# Designing a minibinder for a Burkholderiales high-potential iron-sulfur protein

The site on this high-potential iron-sulfur protein from Burkholderiales poses a problem of mixed chemistry. A helical stretch sets acidic side chains beside small nonpolar ones, while loops present aliphatic and aromatic residues, a lysine and exposed backbone. A binder has to cover the greasy parts without stranding polar groups away from water or a partner.

Target sequence: MPMPPITRRRIVQIMPLLGAGLAGAQTQSLLQESDDEAKAVAYHADAAKVDPKKHAQYAKGQTCANCGLYAPDGDKPSGGCGLFYGKDVLAKAWCNAWVKKTG

Starting binder sequence: SSSLEEYARRLVDMLNDYPDDPEIREKLISPIISIAEVIKDPEFIEGLAEGFVENGLYDAAEKVLKLLS

Backbone model:
């Protein structure tokens, strides 16, 4: 059976393309408290750590999980938020733009 | 422009999604103004003010324009 010649250039082409696609297409980043967008809304990755003296709008029980801007992702502990394109937020988190989920 | 400027413009655009929800609109205005206070770029601030005016948010437009004074 003749072996088809496979040039070294085909192998090189595959590797760079896969690396770029994998890094950007498959997973959304998780929002970090240190991100500038997170700071703008006082995002806390754990709502239990919100200081009520610093955040008068906070009430115990408010989390992304019951926020009107939250988009759950099945049973995962994180999901989308209308405030953060391209990033997920933790369901247990909170930010100062929290609004009660209606309906 | 910075990623924070782009974020603020996205929040202004998001106001169009909630024309009849004053609670959500108020919660969007505050972070936009906070970003404007940090950046203080005249063209950026004028763009935010225009977006506020287009959404009928004249008090918010005045607040950001005062940052230029």
């Amino acid at each position: 059976m003749p072996m088809p010649p496979i040039t070294r250039r085909r192998i090189v082409q595959i590797m760079p393309l896969l690396g770029a696609g994998l890094a950007g297409a498959q997973t959304q980043s998780l929002l970090q408290e240190s991100d500038d967008e997170a700071k703008a809304v006082a995002y806390h990755a754990d709502a239990a750590k919100v200081d009520p003296k610093k955040h008068a709008q906070y009430a115990k029980g408010q989390t992304c999980a019951n926020c009107g801007l939250y988009a759950p992702d099945g049973d995962k502990p994180s999901g989308g938020c209308g405030l953060f394109y391209g990033k997920d937020v933790l369901a247990k988190a909170w930010c100062n733009a929290w609004v009660k989920k209606t309906g | 422009s910075s990623s924070l400027e782009e974020y603020a413009r996205r929040l202004v655009d998001m106001l169009n999604d909630y024309p009849d929800d004053p609670e959500i609109r108020e919660k969007l205005i505050s972070p936009i103004i906070s970003i404007a206070e940090v950046i203080k770029d005249p063209e950026f601030i004028e763009g935010l003010a225009e977006g506020f005016v287009e959404n009928g948010l004249y008090d918010a437009a005045e607040k950001v324009l005062k940052l230029l004074s």

The 69-residue binder starts with its first helix against the target's Asp36, Glu37 and the loop from Gly82 to Tyr85. Its second helix meets target Ala40, Val41, Ala97 and Val99. All structures and binding outcomes here are computed, and none is measured. Each candidate changes the binder and is compared with the reference, the best design up to that point.

## R10Y and K27Y

Together, R10Y and K27Y are predicted to impair binding severely. In the reference, binder Arg10 rests against target Tyr85, and binder Lys27 against target Ala97 and Val99. With two flexible cations turned into aromatic rings, the model finds no reliable placement for the binder. Neither change can be blamed alone, and neither is kept.

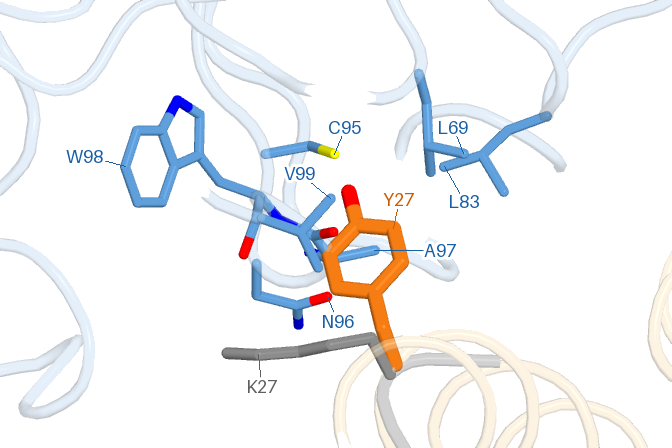
K27Y, laid onto the reference pose near target Asn96, Ala97, Trp98 and Val99, with the old side chain gray, the new one orange and target residues blue. Dashes in these pictures mark polar contacts in a single prediction; the text goes by what most predictions agree on, which may be fewer bonds.

## E5K

E5K leaves computed binding about where it was. Neither glutamate nor lysine at this first-helix position keeps a contact with the target, which probably explains why reversing the charge matters so little. The starting design remains the reference.

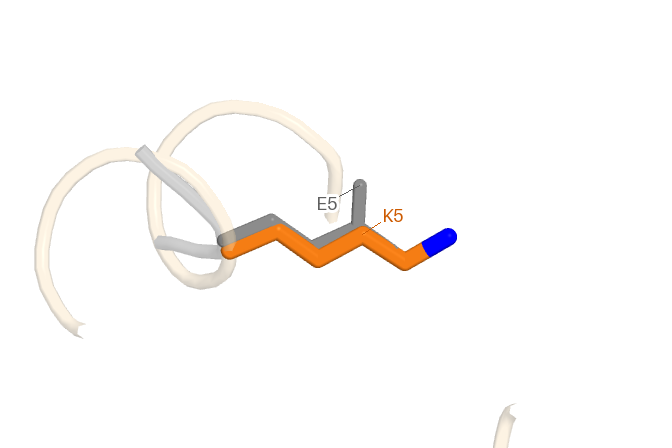
E5K, with no target residue near enough to be drawn.

## Y7W

With Y7W, the candidate is predicted to bind about as well as the reference. Binder Tyr7, in the first helix, lies against target Glu37, Leu83 and Phe84 and hydrogen-bonds to the Leu83 backbone. Tryptophan preserves that bond but trades packing against Leu83 for target Ala40, while binder Leu4 gains contact with target Glu37. The exchange appears to be even, and tyrosine stays.

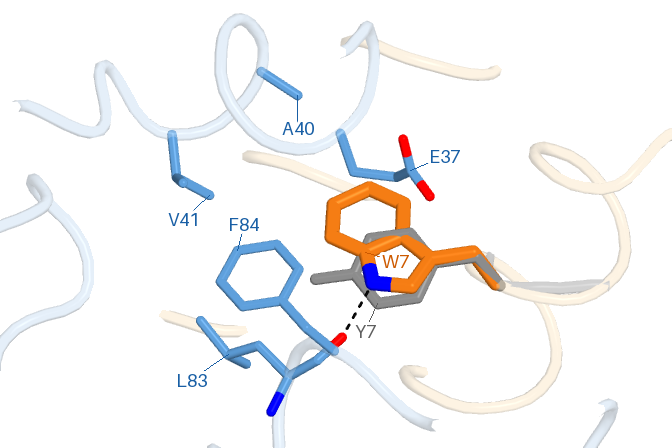
Y7W beside target Glu37, Ala40, Leu83 and Phe84, with the old binder laid onto the new pose.

## Y7L

Y7L is predicted to boost binding greatly. Leucine still meets target Glu37, Leu83 and Phe84, though it gives up the hydrogen bond. Binder Arg10 and Leu11 now pack against target Leu83, and binder Lys27 leaves target Val99 to hydrogen-bond with the backbone of target Trp98. A plausible reading is that a compact aliphatic side chain lets its neighbours settle in a way that neither aromatic ring allows. This candidate becomes the reference.

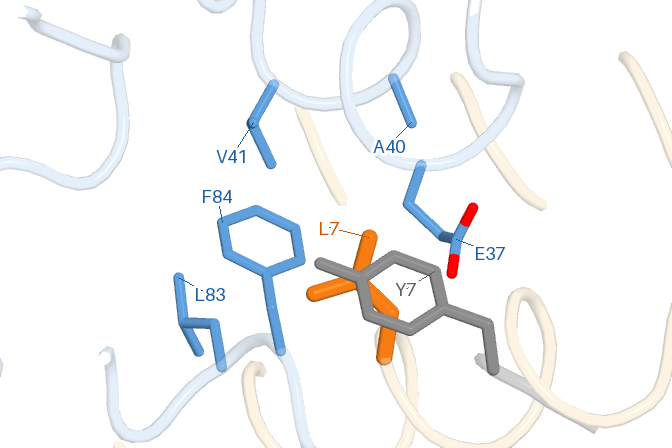
Y7L among target Glu37, Ala40, Val41, Leu83 and Phe84.

## R10Y and M14I

When R10Y is paired with M14I, computed binding goes down steeply. In the reference's first helix, Arg10 contacts target Leu83 and Tyr85 and bonds to the Leu83 backbone, while Met14 spans target Leu69 and Leu83. Stiffer side chains may be unable to follow this surface, but the candidate has no dependable pose to show it. Both changes are dropped.

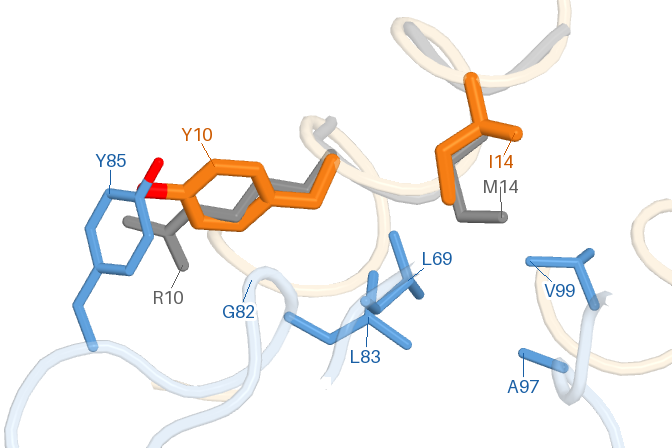
R10Y and M14I, laid onto the reference pose near target Leu69, Gly82, Leu83 and Tyr85.

## R10H and K27E

R10H with K27E makes the candidate far less likely to bind, by the model. Binder Arg10 and Lys27 donate hydrogen bonds to the target backbone at Leu83 and Trp98, respectively. Histidine has less reach, and a charged glutamate cannot donate such a bond, so either could be why no convincing complex emerges. The reference stands.

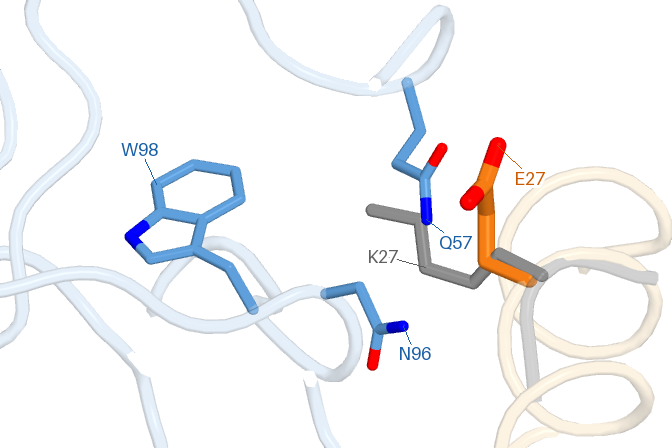
K27E, laid onto the reference pose beside target Gln57, Asn96 and Trp98.

## I24Q and K27Q

The candidate carrying I24Q and K27Q, both in the second helix, is predicted to bind more weakly. Binder Gln24 keeps isoleucine's contact with target Val99 and adds a hydrogen bond to the backbone of target Lys100. Binder Gln27 touches target Gln57 and loses lysine's bond to target Trp98. The new bond apparently fails to offset the lost one, the more polar covering of Val99, or both. Neither change is retained.

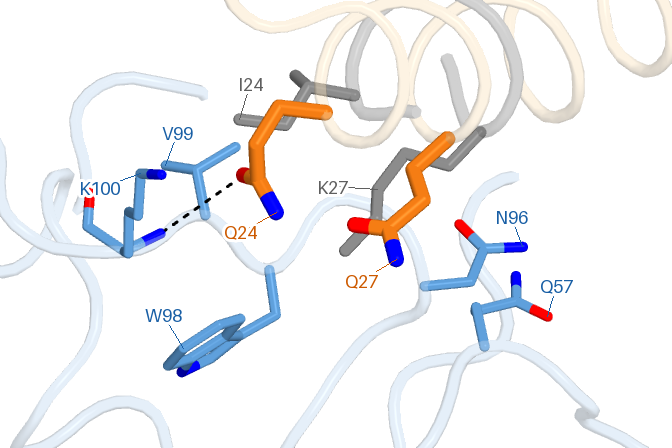
K27Q and I24Q with target Gln57, Trp98, Val99 and Lys100.

## Y18H

Y18H is predicted to diminish binding sharply. Tyr18, in a binder loop, only grazes target Val99, and histidine makes no lasting contact. So small a difference in contacts does not explain so large a loss. Tyrosine is kept.

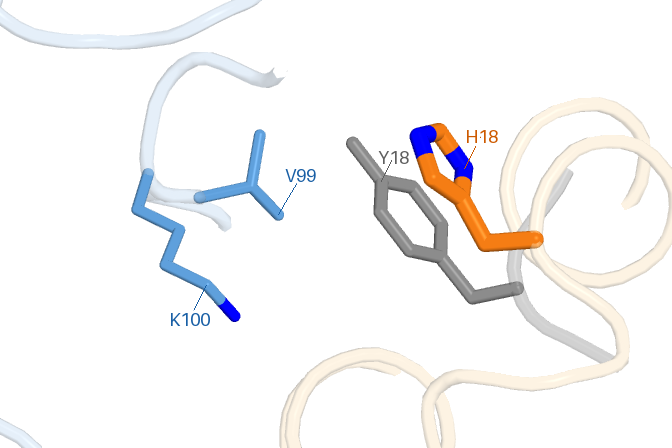
Y18H with target Val99 and Lys100.

## S3R

S3R is predicted to improve binding. Near the start of the binder's first helix, serine scarcely reaches target Glu37. Arginine lies along that residue, forms a salt bridge with it and hydrogen-bonds to the backbone of target Tyr85. These gains seem to outweigh any repulsion from the nearby target Lys87. S3R joins Y7L in the reference.

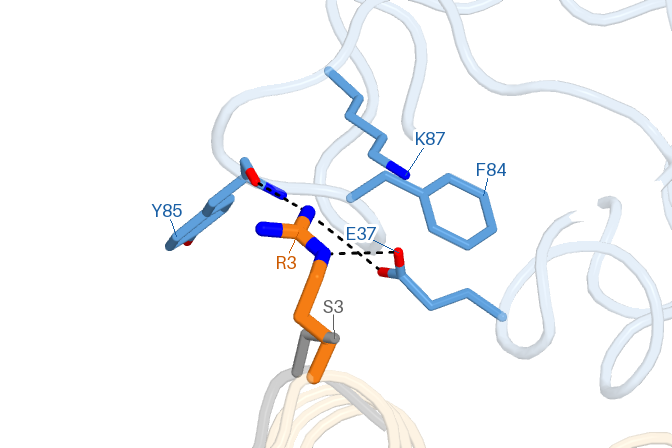
S3R among target Glu37, Phe84, Tyr85 and Lys87.

## Y18F and I24L

With Y18F and I24L, computed binding goes down. Binder Phe18 brushes target Val99 as tyrosine does, and binder Leu24 sits against it as isoleucine does. The contacts leave the loss unexplained: the missing hydroxyl or the altered branching could be responsible. The pair is set aside.

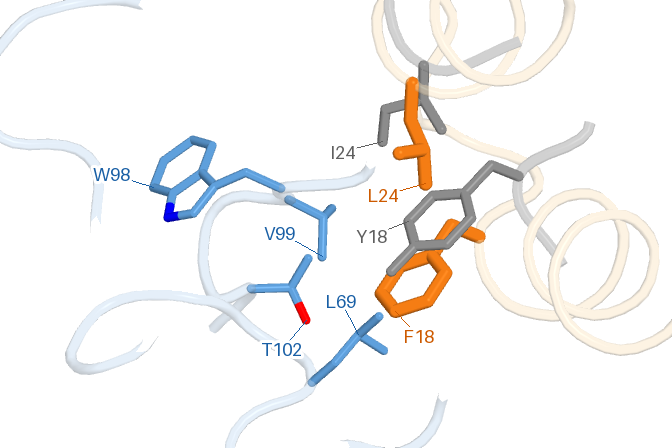
I24L and Y18F with target Leu69, Trp98, Val99 and Thr102.

## P31I and A36G

The candidate combining P31I and A36G is predicted to bind more tightly. In the binder's second helix, Pro31 touches target Val41, whereas Ile31 reaches target Asn96 and Ala97. Binder position 36 has no persistent contact before or after. Elsewhere, binder Leu7 gains target Val41 and binder Tyr18 settles against target Val99, while binder Leu4 and Leu28 lose their packing against target Asp36 and Ala97, respectively.

Replacing a helical proline with a larger hydrophobic residue may reseat the helix, although an indirect contribution from the glycine cannot be excluded. Both changes enter the reference.

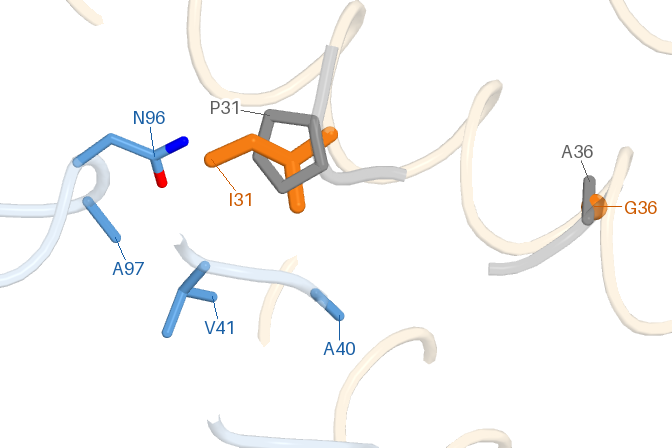
P31I and A36G with target Ala40, Val41, Asn96 and Ala97.

## R3V and R10Q

R3V and R10Q together are predicted to impair binding heavily. Valine cannot reproduce binder Arg3's salt bridge to target Glu37 or its bond to the target Tyr85 backbone. Glutamine is shorter than binder Arg10, which lies across target Leu83 and Tyr85, and is uncharged. Either loss could matter, and the modelled placement is too uncertain to separate them. Both arginines stay.

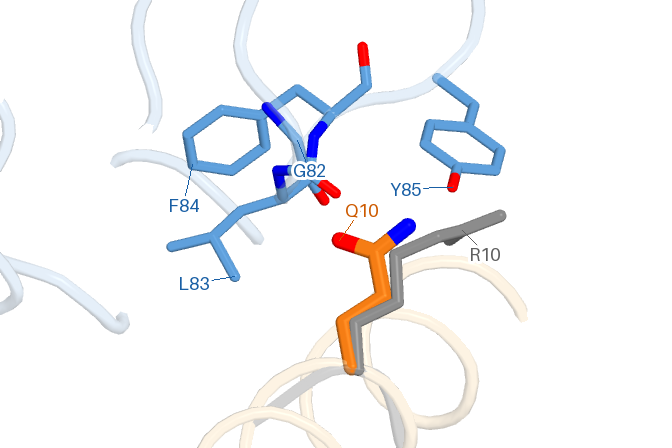
R10Q, laid onto the reference pose beside target Gly82, Leu83, Phe84 and Tyr85.

## V38S

V38S has no appreciable effect on predicted binding. This second-helix position makes no stable contact with the target as valine or serine, so the interface is probably indifferent to the added polarity. The change is not carried forward.

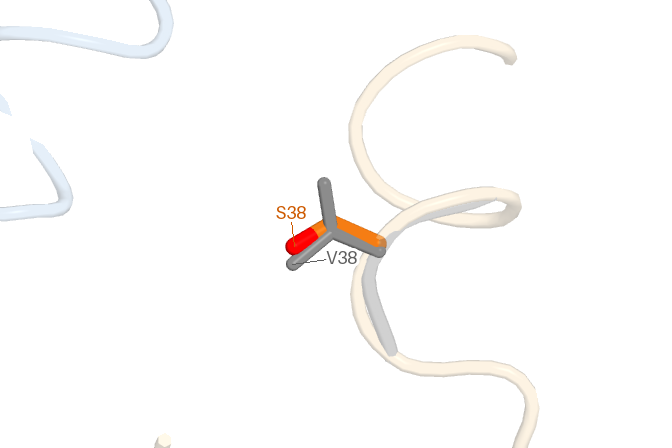
V38S, with no target residue within drawing distance.

## L4K

With L4K, the candidate is much less likely to bind, by the model. Binder Leu4, in the first helix, only skims target Asp36, Glu37 and Ala40. Lysine might look suited to those acids, yet no well-defined complex results. Such light contacts do not account for the loss, though leucine may help the binder's own helices pack. The reference keeps it.

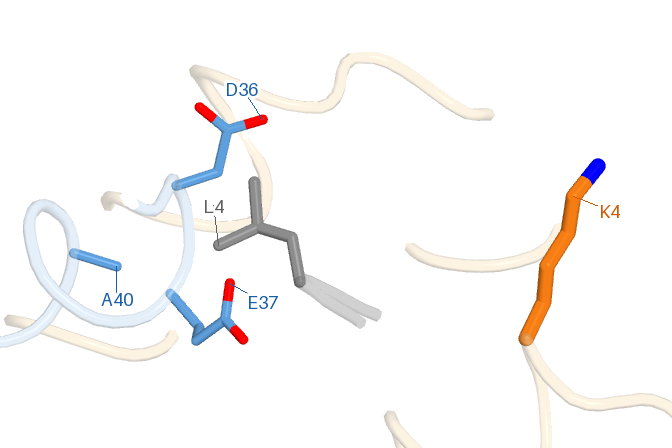
L4K, laid onto the reference pose near target Asp36, Glu37 and Ala40.

## R10K

Computed binding holds roughly steady with R10K. Lysine retains arginine's contact with target Leu83 but not with Tyr85, and binder Arg3 loses its salt bridge to target Glu37. This suggests that either long cation serves at position 10, and that the salt bridge is not the whole of Arg3's value. The reference is unchanged.

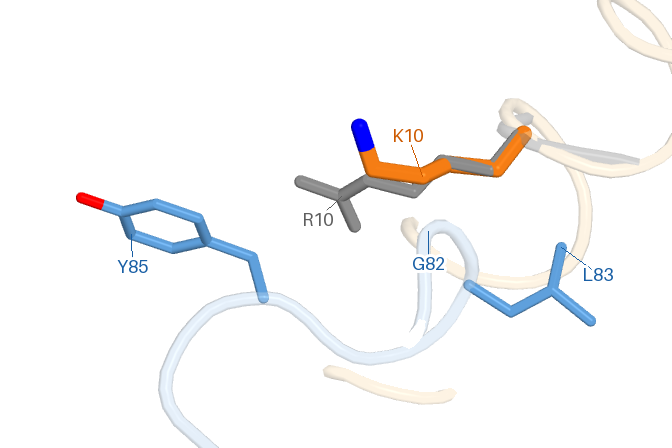
R10K beside target Gly82, Leu83 and Tyr85.

## L7W and K27S

L7W with K27S is predicted to diminish binding greatly. Binder Trp7 keeps target Glu37 and Phe84, adds Ala40 and bonds to the Leu83 backbone, but loses leucine's packing against Val41 and Leu83. Binder Ser27 bonds to the target backbone at Ala97, where lysine uses Trp98.

The whole binder shifts. Its Arg10 leaves target Leu83, its Met14 exchanges target Leu69 and Val99 for Gly82, and its Leu4 and Glu23 pick up target Asp36 and Lys100. The result fits the earlier preference for leucine over an aromatic ring, but serine may share the cost. Neither change is adopted.

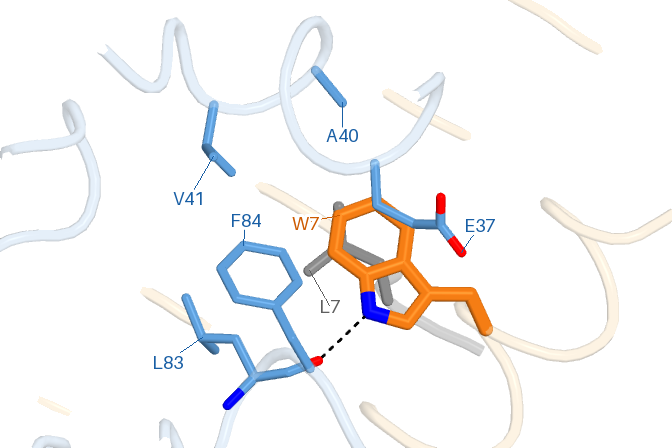
L7W among target Glu37, Ala40, Val41, Leu83 and Phe84.

## S3R, Y7L, P31I and A36G together

The best design overall carries these four changes and is predicted to bind far more tightly than the start, with a confidently modelled interface.

Final binder sequence: SSRLEELARRLVDMLNDYPDDPEIREKLISIIISIGEVIKDPEFIEGLAEGFVENGLYDAAEKVLKLLS

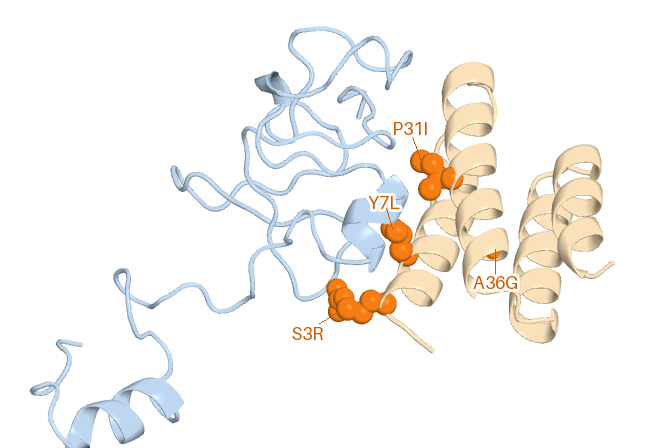
The whole final complex, with the target pale blue, the binder pale orange and the side chains that differ from the start as orange spheres.

On the binder's first helix, the predictions favor leucine at position 7 against target Val41, Leu83 and Phe84, supported by nonpolar binder Leu11 and Met14. They also favor arginine at position 3, reaching target Glu37 and the Tyr85 backbone, and arginine or lysine at position 10 beside target Leu83.

Further along the binder, they favor Tyr18 and Ile24 over target Val99, and Lys27 as a donor to the target Trp98 backbone. Binder Ile31, tested only with Gly36, covers target Asn96 and Ala97, while the untested binder Ile35 covers target Ala40. The preferences at positions 24, 27 and 31, and the case for a cation at 10, rest on paired changes and are less certain.

The predictions argue against aromatic bulk at binder position 7, lysine at 4 and histidine at 18. Overall, they favor close nonpolar packing bordered by long cationic side chains, even where that packing costs a hydrogen bond.